# Reshaping a nanobody against coactivator p15

The target is activated RNA polymerase II transcriptional coactivator p15 from Percomorphaceae. All structures and binding effects here are computed predictions, not experimental measurements.

Target sequence: MTKSSSPSVSKMPKSKEVLSSTSGSDSDSEVETKIGKMRYVSVRDFKGKVLIDIREYWMNQDGEMKPGKKGISLNPEQWNQLKDQISEIDDAMKRI

Starting nanobody: QVQLQESGGGLVQPGGSLRLSCAASGLTFRIPLMSWYRQAPGKERELVATTNDDGDIIQYADSVKGRFTISRDNAKNTVSLQMNSLKPEDTAVYYCNLGYLRSGEPERYWGQGTQVTVSS

Predicted complex (target, then binder):
């Protein structure tokens, strides 16, 4: 298993903590967080850059899991911007 | 280190039942899919049953529908296959399989297999 490295991030806000990907201690290095039915947040290495991928997965007729075409990848800066907006998003949800 | 331990195989008469079990250890992450596959001599490995972590997505091969039941215990990371009304054509090596994500990429981990033989 190739360990995902924390590639250089070209942009990091000084006032915000930059999160690096961290794997478990048993040689599994990836963070995979379930957020719904077959929907996961993954930290991936794409061309040497760290991305936070939010995506739906599906299962083919042979039982193989496949990534869905609909999803989004965020770089760490975009992820930090989203984190900074969580309270506003939560408030907006309550007003609906 | 991920390890799979399969059990429950054996020799059984037609019409009998067996329960296969597969315990996964060394896991520090969620396993989206747990599955059973089988391979008879001279044939390709085929999906028998699969279930996701919530148990709301379950798939069976047509040949086993109504006779086999897959279940999993997420607290113990164990997947089981209850096999009822067994037929000679169910004779195969049965493999436990974990389907998981690595950097957003689906990956699989295979067990060693357990023999099921249905014969008079």
């Amino acid at each position: 298993m190739t360990k995902s490295s924390s590639p250089s991030v070209s942009k990091m806000p000084k006032s915000k903590e930059v999160l690096s990907s961290t794997s478990g201690s048993d040689s599994d290095s990836e963070v995979e967080t379930k957020i719904g039915k077959m929907r996961y947040v993954s930290v991936r290495d794409f061309k040497g850059k760290v991305l936070i991928d939010i995506r739906e997965y599906w299962m083919n007729q042979d039982g193989e899991m496949k990534p869905g075409k609909k999803g989004i990848s965020l770089n760490p800066e975009q992820w930090n911007q989203l984190k900074d907006q969580i309270s506003e998003i939560d408030d907006a949800m309550k007003r609906i | 280190q991920v390890q799979l331990q399969e059990s429950g195989g054996g020799l059984v008469q037609p019409g009998g039942s067996l329960r296969l079990s597969c315990a996964a250890s060394g896991l520090t992450f969620r396993i989206p899919l747990m599955s059973w596959y089988r391979q008879a001599p001279g044939k390709e490995r085929e999906l028998v049953a699969t279930t996701n972590d919530d148990g709301d997505i379950i798939q069976y091969a047509d040949s086993v529908k109504g006779r086999f039941t897959i279940s999993r215990d997420n607290a113990k990371n164990t997947v089981s296959l209850q096999m009822n009304s067994l037929k000679p054509e169910d004779t195969a090596v049965y493999y436990c399989n974990l389907g998981y994500l690595r950097s957003g990429e689906p990956e699989r981990y295979w067990g060693q297999g357990t023999q099921v033989t249905v014969s008079s």

Numbering runs sequentially along each chain and follows no antibody scheme. In the starting model, the binder's Pro32 and Leu33 in CDR1 and Leu101 and Pro106 in CDR3 cover a patch formed by target Tyr40, Tyr57, Met59 and Met65. Nearby, Asp53 and Asp54 in CDR2 pair with target Lys34, and Glu105 in CDR3 pairs with target Arg44. Framework residues Tyr37 and Leu47 meet the target around Asp62.

Each candidate is made from, and compared with, the best design so far, called the parent sequence.

## 1. T28L and L33S

Together, the CDR1 changes T28L and L33S are predicted to be very harmful. Thr28 has no stable contact in the parent sequence, while Leu33 lies against target Met59 and Met65. Losing that hydrophobic cover is a plausible cause, but the candidate cannot be placed reliably and neither change is tested alone.

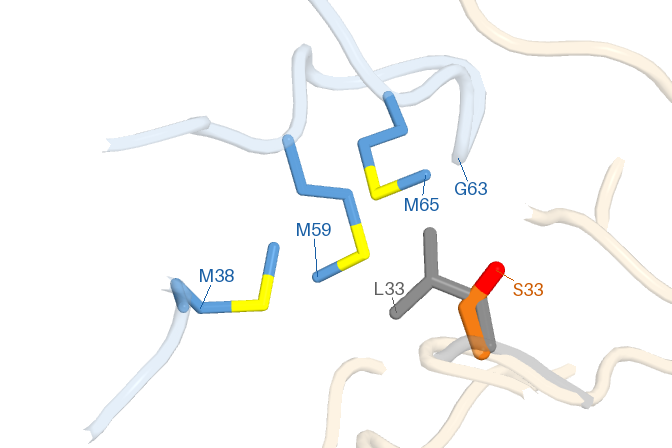
L33S overlaid on the earlier pose, with the old side chain gray, the new one orange, and target Met38, Met59, Gly63 and Met65 blue. In every panel, a dashed line is a polar contact in that particular model; the text goes by what most predictions agree on, which may be fewer bonds.

## 2. P32I

P32I in CDR1 is predicted to be helpful and enters the parent sequence. Isoleucine keeps proline's contacts with target Tyr40 and Met65 and also reaches Met38, probably covering this nonpolar surface more fully. As the binder repositions, its Asp54 settles against target Lys34, and its Gln59 loses a hydrogen bond to the backbone of target Gln61.

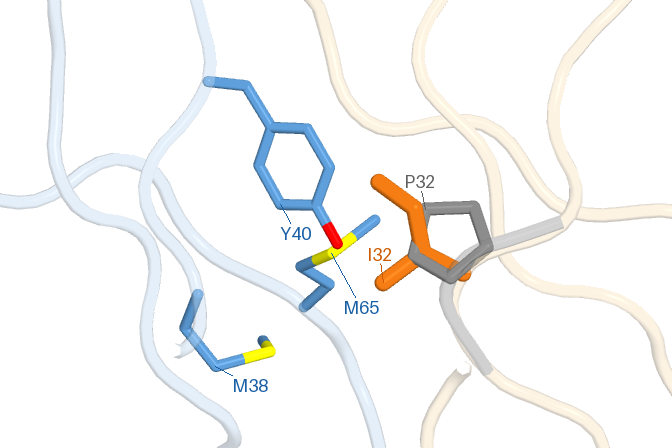
P32I beside target Met38, Tyr40 and Met65, with the old binder overlaid on the new pose.

## 3. L33D

The prediction for L33D is strongly harmful. Leucine rests on target Met59, whereas the aspartate candidate has no dependable pose. Burying a carboxylate against methionine should be costly, and the earlier serine result also fits a need for nonpolar character here.

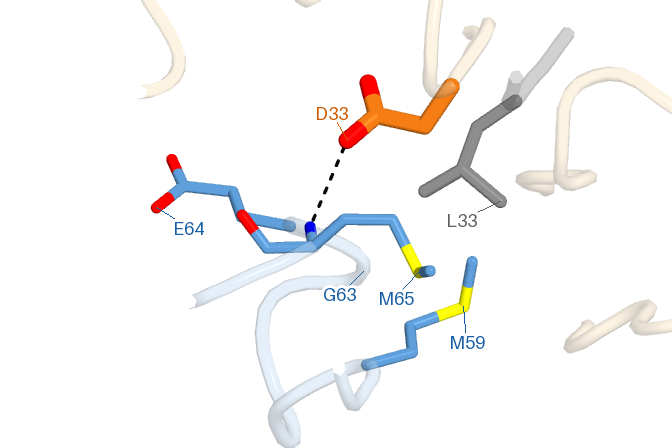
L33D with target Met59, Gly63, Glu64 and Met65.

## 4. D53Y and S103D

Combining D53Y in CDR2 with S103D in CDR3 is predicted to be harmful. Tyrosine gives up Asp53's salt bridge to target Lys34 and hydrogen bond to target Tyr40. Position 103 trades hydrogen bonds with target Glu30 and Glu32 for bonds with Arg44 and Asp45. Either change could account for the decline.

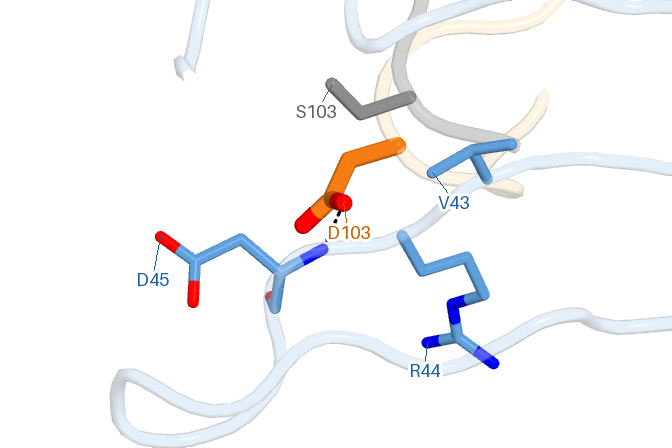
S103D near target Val43, Arg44 and Asp45, with the old binder overlaid on the new pose.

## 5. P106D and Y109G

P106D and Y109G, both in CDR3, are predicted to be harmful as a pair. Pro106 nestles among target Tyr57, Met65, Lys66 and Pro67, and aspartate keeps none of this; position 109 has no persistent contact either way. The binder's Gly104 and Glu105 also release target Tyr57 and Arg44, suggesting that the loop has come unseated.

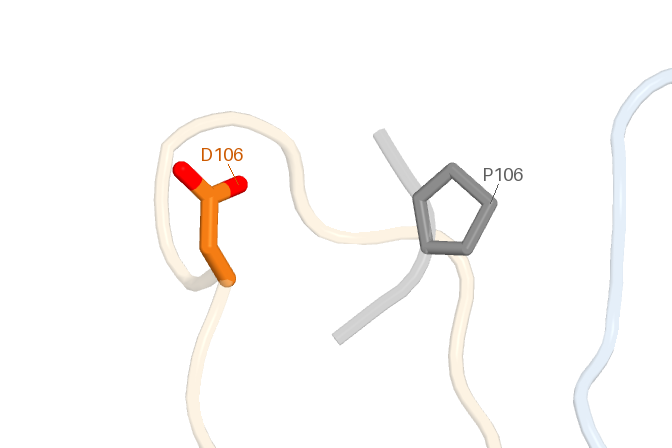
P106D with the old binder overlaid on the new pose and no target residue near enough to draw.

## 6. D53S

On its own, D53S is predicted to be harmful. Serine, shorter and uncharged, holds neither target Lys34 nor Tyr40. A new hydrogen bond from binder Arg30 to the backbone of target Glu32 apparently cannot replace the carboxylate's contribution.

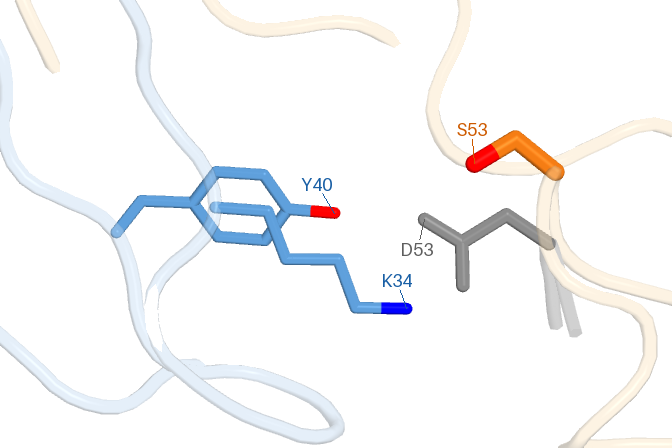
D53S with target Lys34 and Tyr40.

## 7. D56K

The CDR2 charge reversal D56K is predicted to be harmless but no improvement, so Asp56 stays. Either side chain leans on target Lys37, which suggests that charge matters little at this position.

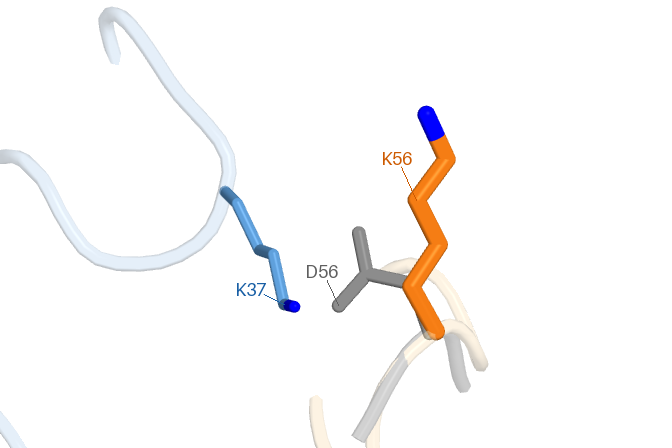
D56K beside target Lys37.

## 8. S103G and R108T

In CDR3, S103G with R108T is predicted to be helpful, and both are carried forward. Ser103 hydrogen-bonds to target Glu30 and Glu32 and rests against Arg44; glycine bonds to each through its own backbone, perhaps because it lets the loop fit more closely. Thr108 gives up arginine's salt bridge with target Glu64, while binder Gln59 regains its bond to target Gln61. The gain cannot be assigned to either change alone.

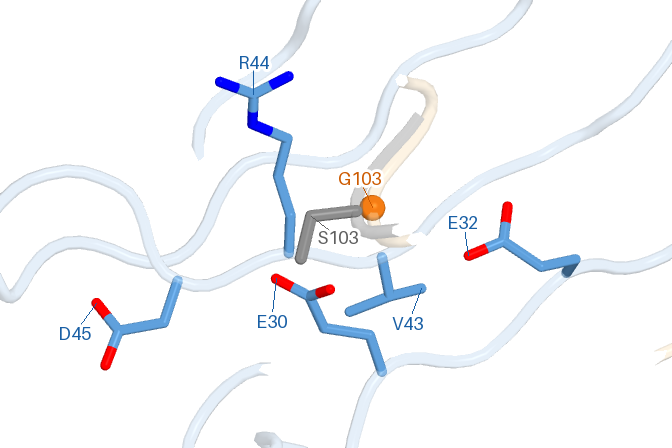
S103G among target Glu30, Glu32 and Arg44.

## 9. D53T and G103T

D53T plus G103T is predicted to be severely harmful. Thr53 loses the links to target Lys34 and Tyr40, although binder Asp56 now pairs with that lysine. Thr103 keeps the backbone bond to target Arg44 but loses those to Glu30 and Glu32, possibly because its branched side chain restricts the loop.

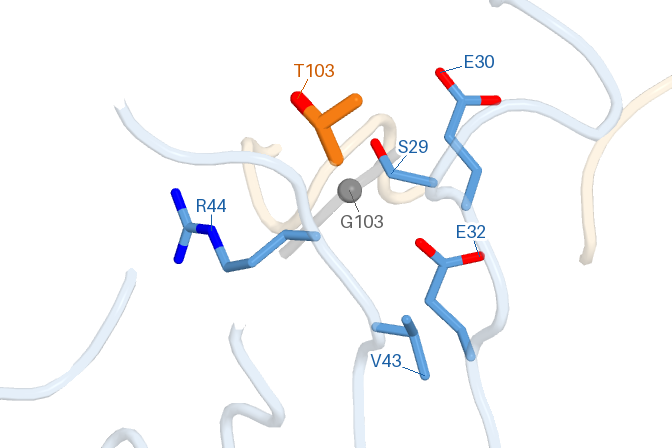
G103T with target Glu30, Glu32 and Arg44.

## 10. L101I and P106E

A very harmful effect is predicted for L101I with P106E. Ile101 retains target Tyr40 and Tyr57 but no longer reaches Glu32 or Met65, and of proline's partners Glu106 keeps only Met65. The intervening CDR3 residues lose polar links to target Arg44 and Tyr57, so the original side chains may support the loop's shape as well as its packing.

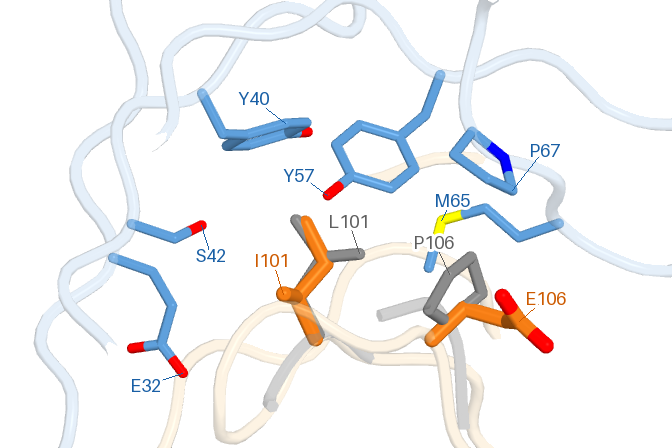
L101I and P106E near target Tyr40, Tyr57 and Met65, with the old binder overlaid on the new pose.

## 11. I32F and G99S

The candidate carrying I32F and G99S is predicted to be highly harmful to binding. Phenylalanine still meets target Tyr40 and Met65 but exchanges Met38 for Glu32, perhaps a poorer match for a nonpolar ring. In CDR3, serine loses Gly99's faint contact with target Met65. These modest differences do not fully explain so large a drop.

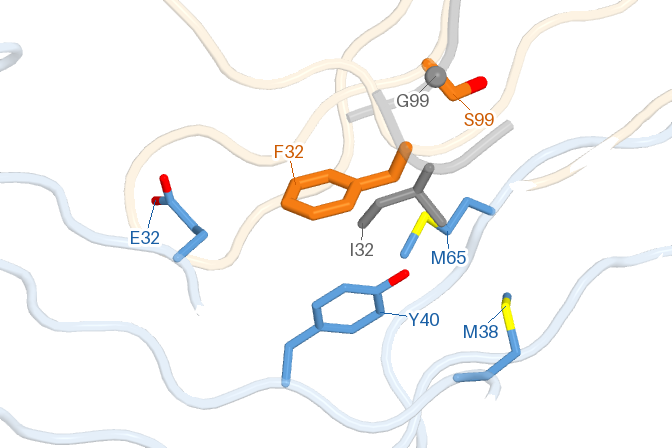
I32F and G99S with target Glu32, Met38, Tyr40 and Met65.

## 12. G99D and E105R

G99D and E105R together are predicted to be harmful. Asp99 makes fuller contact with target Met65 than glycine does, but Arg105 only grazes target Arg44, where glutamate forms a salt bridge. Replacing an attractive pair with like charges probably contributes.

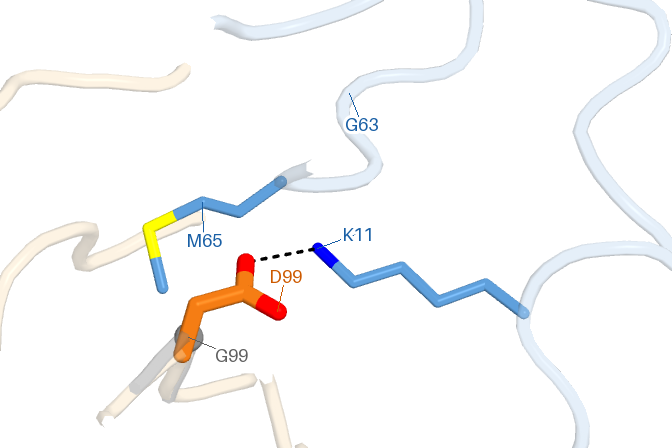
G99D near target Lys11, Gly63 and Met65, with the old binder overlaid on the new pose.

## 13. I57L

I57L in CDR2 is predicted to be neutral and is not kept. Leucine preserves the contact with target Met38 and adds Met59 without evident benefit, so either aliphatic shape seems adequate.

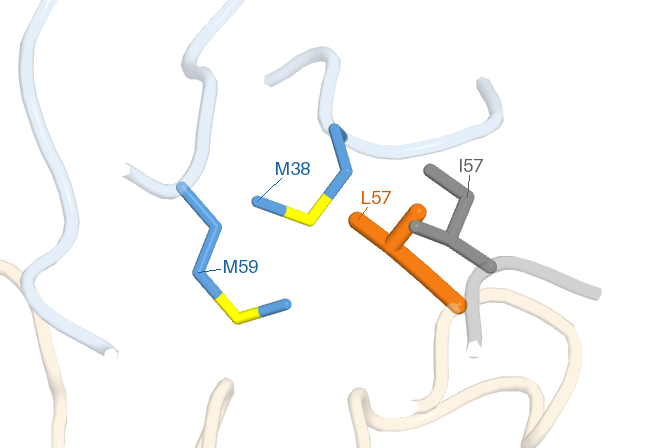
I57L with target Met38 and Met59.

## 14. N52I and L101Y

Pairing N52I with L101Y is predicted to be very harmful. In the parent sequence, Asn52 of CDR2 just brushes target Met38, while Leu101 sits among target Glu32, Tyr40, Tyr57 and Met65. Tyrosine may be too bulky there, but without a trustworthy pose or separate changes this remains conjecture.

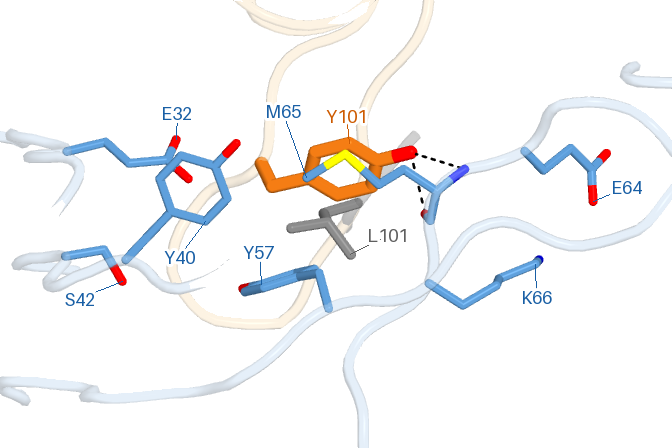
L101Y with target Glu32, Tyr40, Tyr57 and Met65.

## 15. T50G and G55I

The CDR2 changes T50G and G55I are predicted to be helpful, and both join the parent sequence. Glycine keeps only a trace of Thr50's contact with target Met59, and position 55 has no lasting target partner before or after. The pose moves, and binder Gln59 loses its bond to target Gln61. The contacts do not explain the gain; a different CDR2 conformation is one possibility.

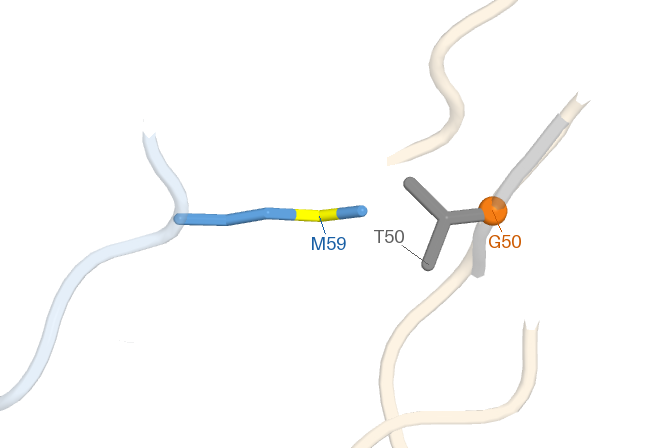
T50G beside target Met59, with the old binder overlaid on the new pose.

## 16. Y109Q

Y109Q is predicted to be harmless, with no gain, and the parent sequence stands. Neither side chain engages the target consistently, which probably explains the tolerance at this end of CDR3.

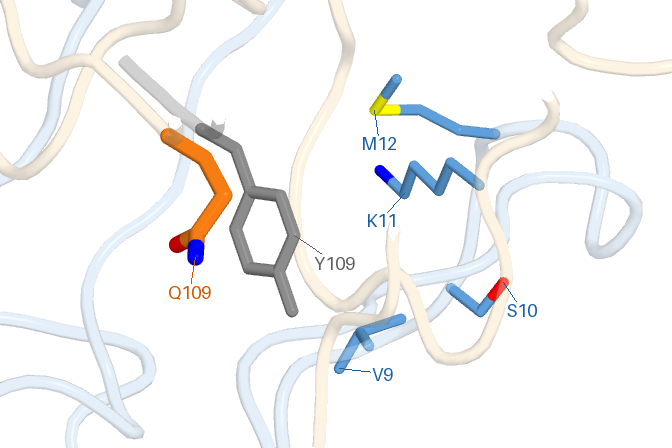
Y109Q with target Val9, Ser10, Lys11 and Met12.

## 17. I32W and D53G

For I32W with D53G, the predicted effect is severely harmful, and no reliable pose emerges. Tryptophan may crowd Ile32's site against target Met38, Tyr40 and Met65, while glycine removes the carboxylate that holds target Lys34 and Tyr40.

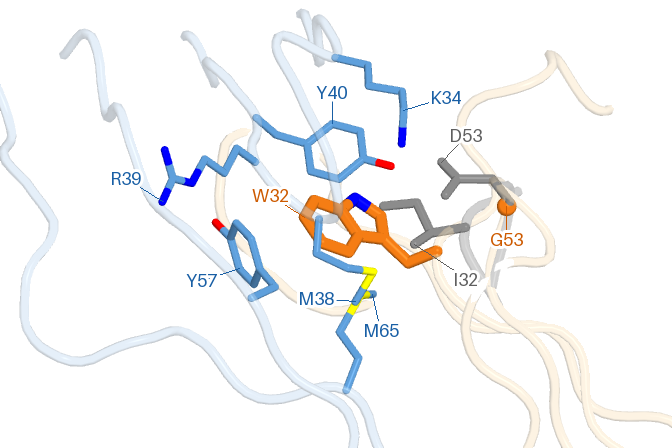
I32W and D53G overlaid on the earlier pose, near target Lys34, Met38, Tyr40 and Met65.

## The final design and what the target wants

The best design is candidate 15, which carries P32I, T50G, G55I, S103G and R108T. It is predicted to be far better than the start, with a confidently modelled interface.

Final sequence: QVQLQESGGGLVQPGGSLRLSCAASGLTFRIILMSWYRQAPGKERELVAGTNDDIDIIQYADSVKGRFTISRDNAKNTVSLQMNSLKPEDTAVYYCNLGYLRGGEPETYWGQGTQVTVSS

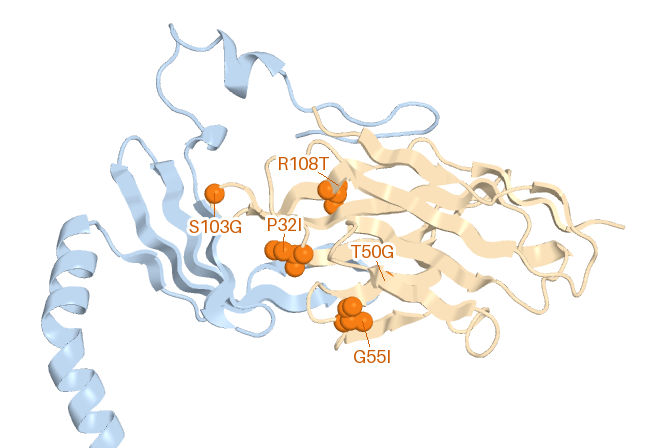
The final complex, with the target pale blue, the binder pale orange, and side chains that differ from the start as orange spheres.

The predictions favor moderately sized nonpolar side chains over the target's methionines and tyrosines: Ile32, Leu33, Leu101 and Pro106 on the binder. Around these, they favor Asp53 facing target Lys34 and Tyr40, Glu105 facing target Arg44, and glycines at 103 and 104 offering backbone hydrogen bonds. Gly103 with Thr108, and Gly50 with Ile55, are supported only as pairs. Binder positions 56, 57 and 109 tolerate the replacements tried.

The clearest things to avoid, in the models, are an acid at binder position 33 and loss of the acid at 53. Paired changes also argue, less directly, against large aromatics at 32 or 101, acids at 106 and a positive charge at 105.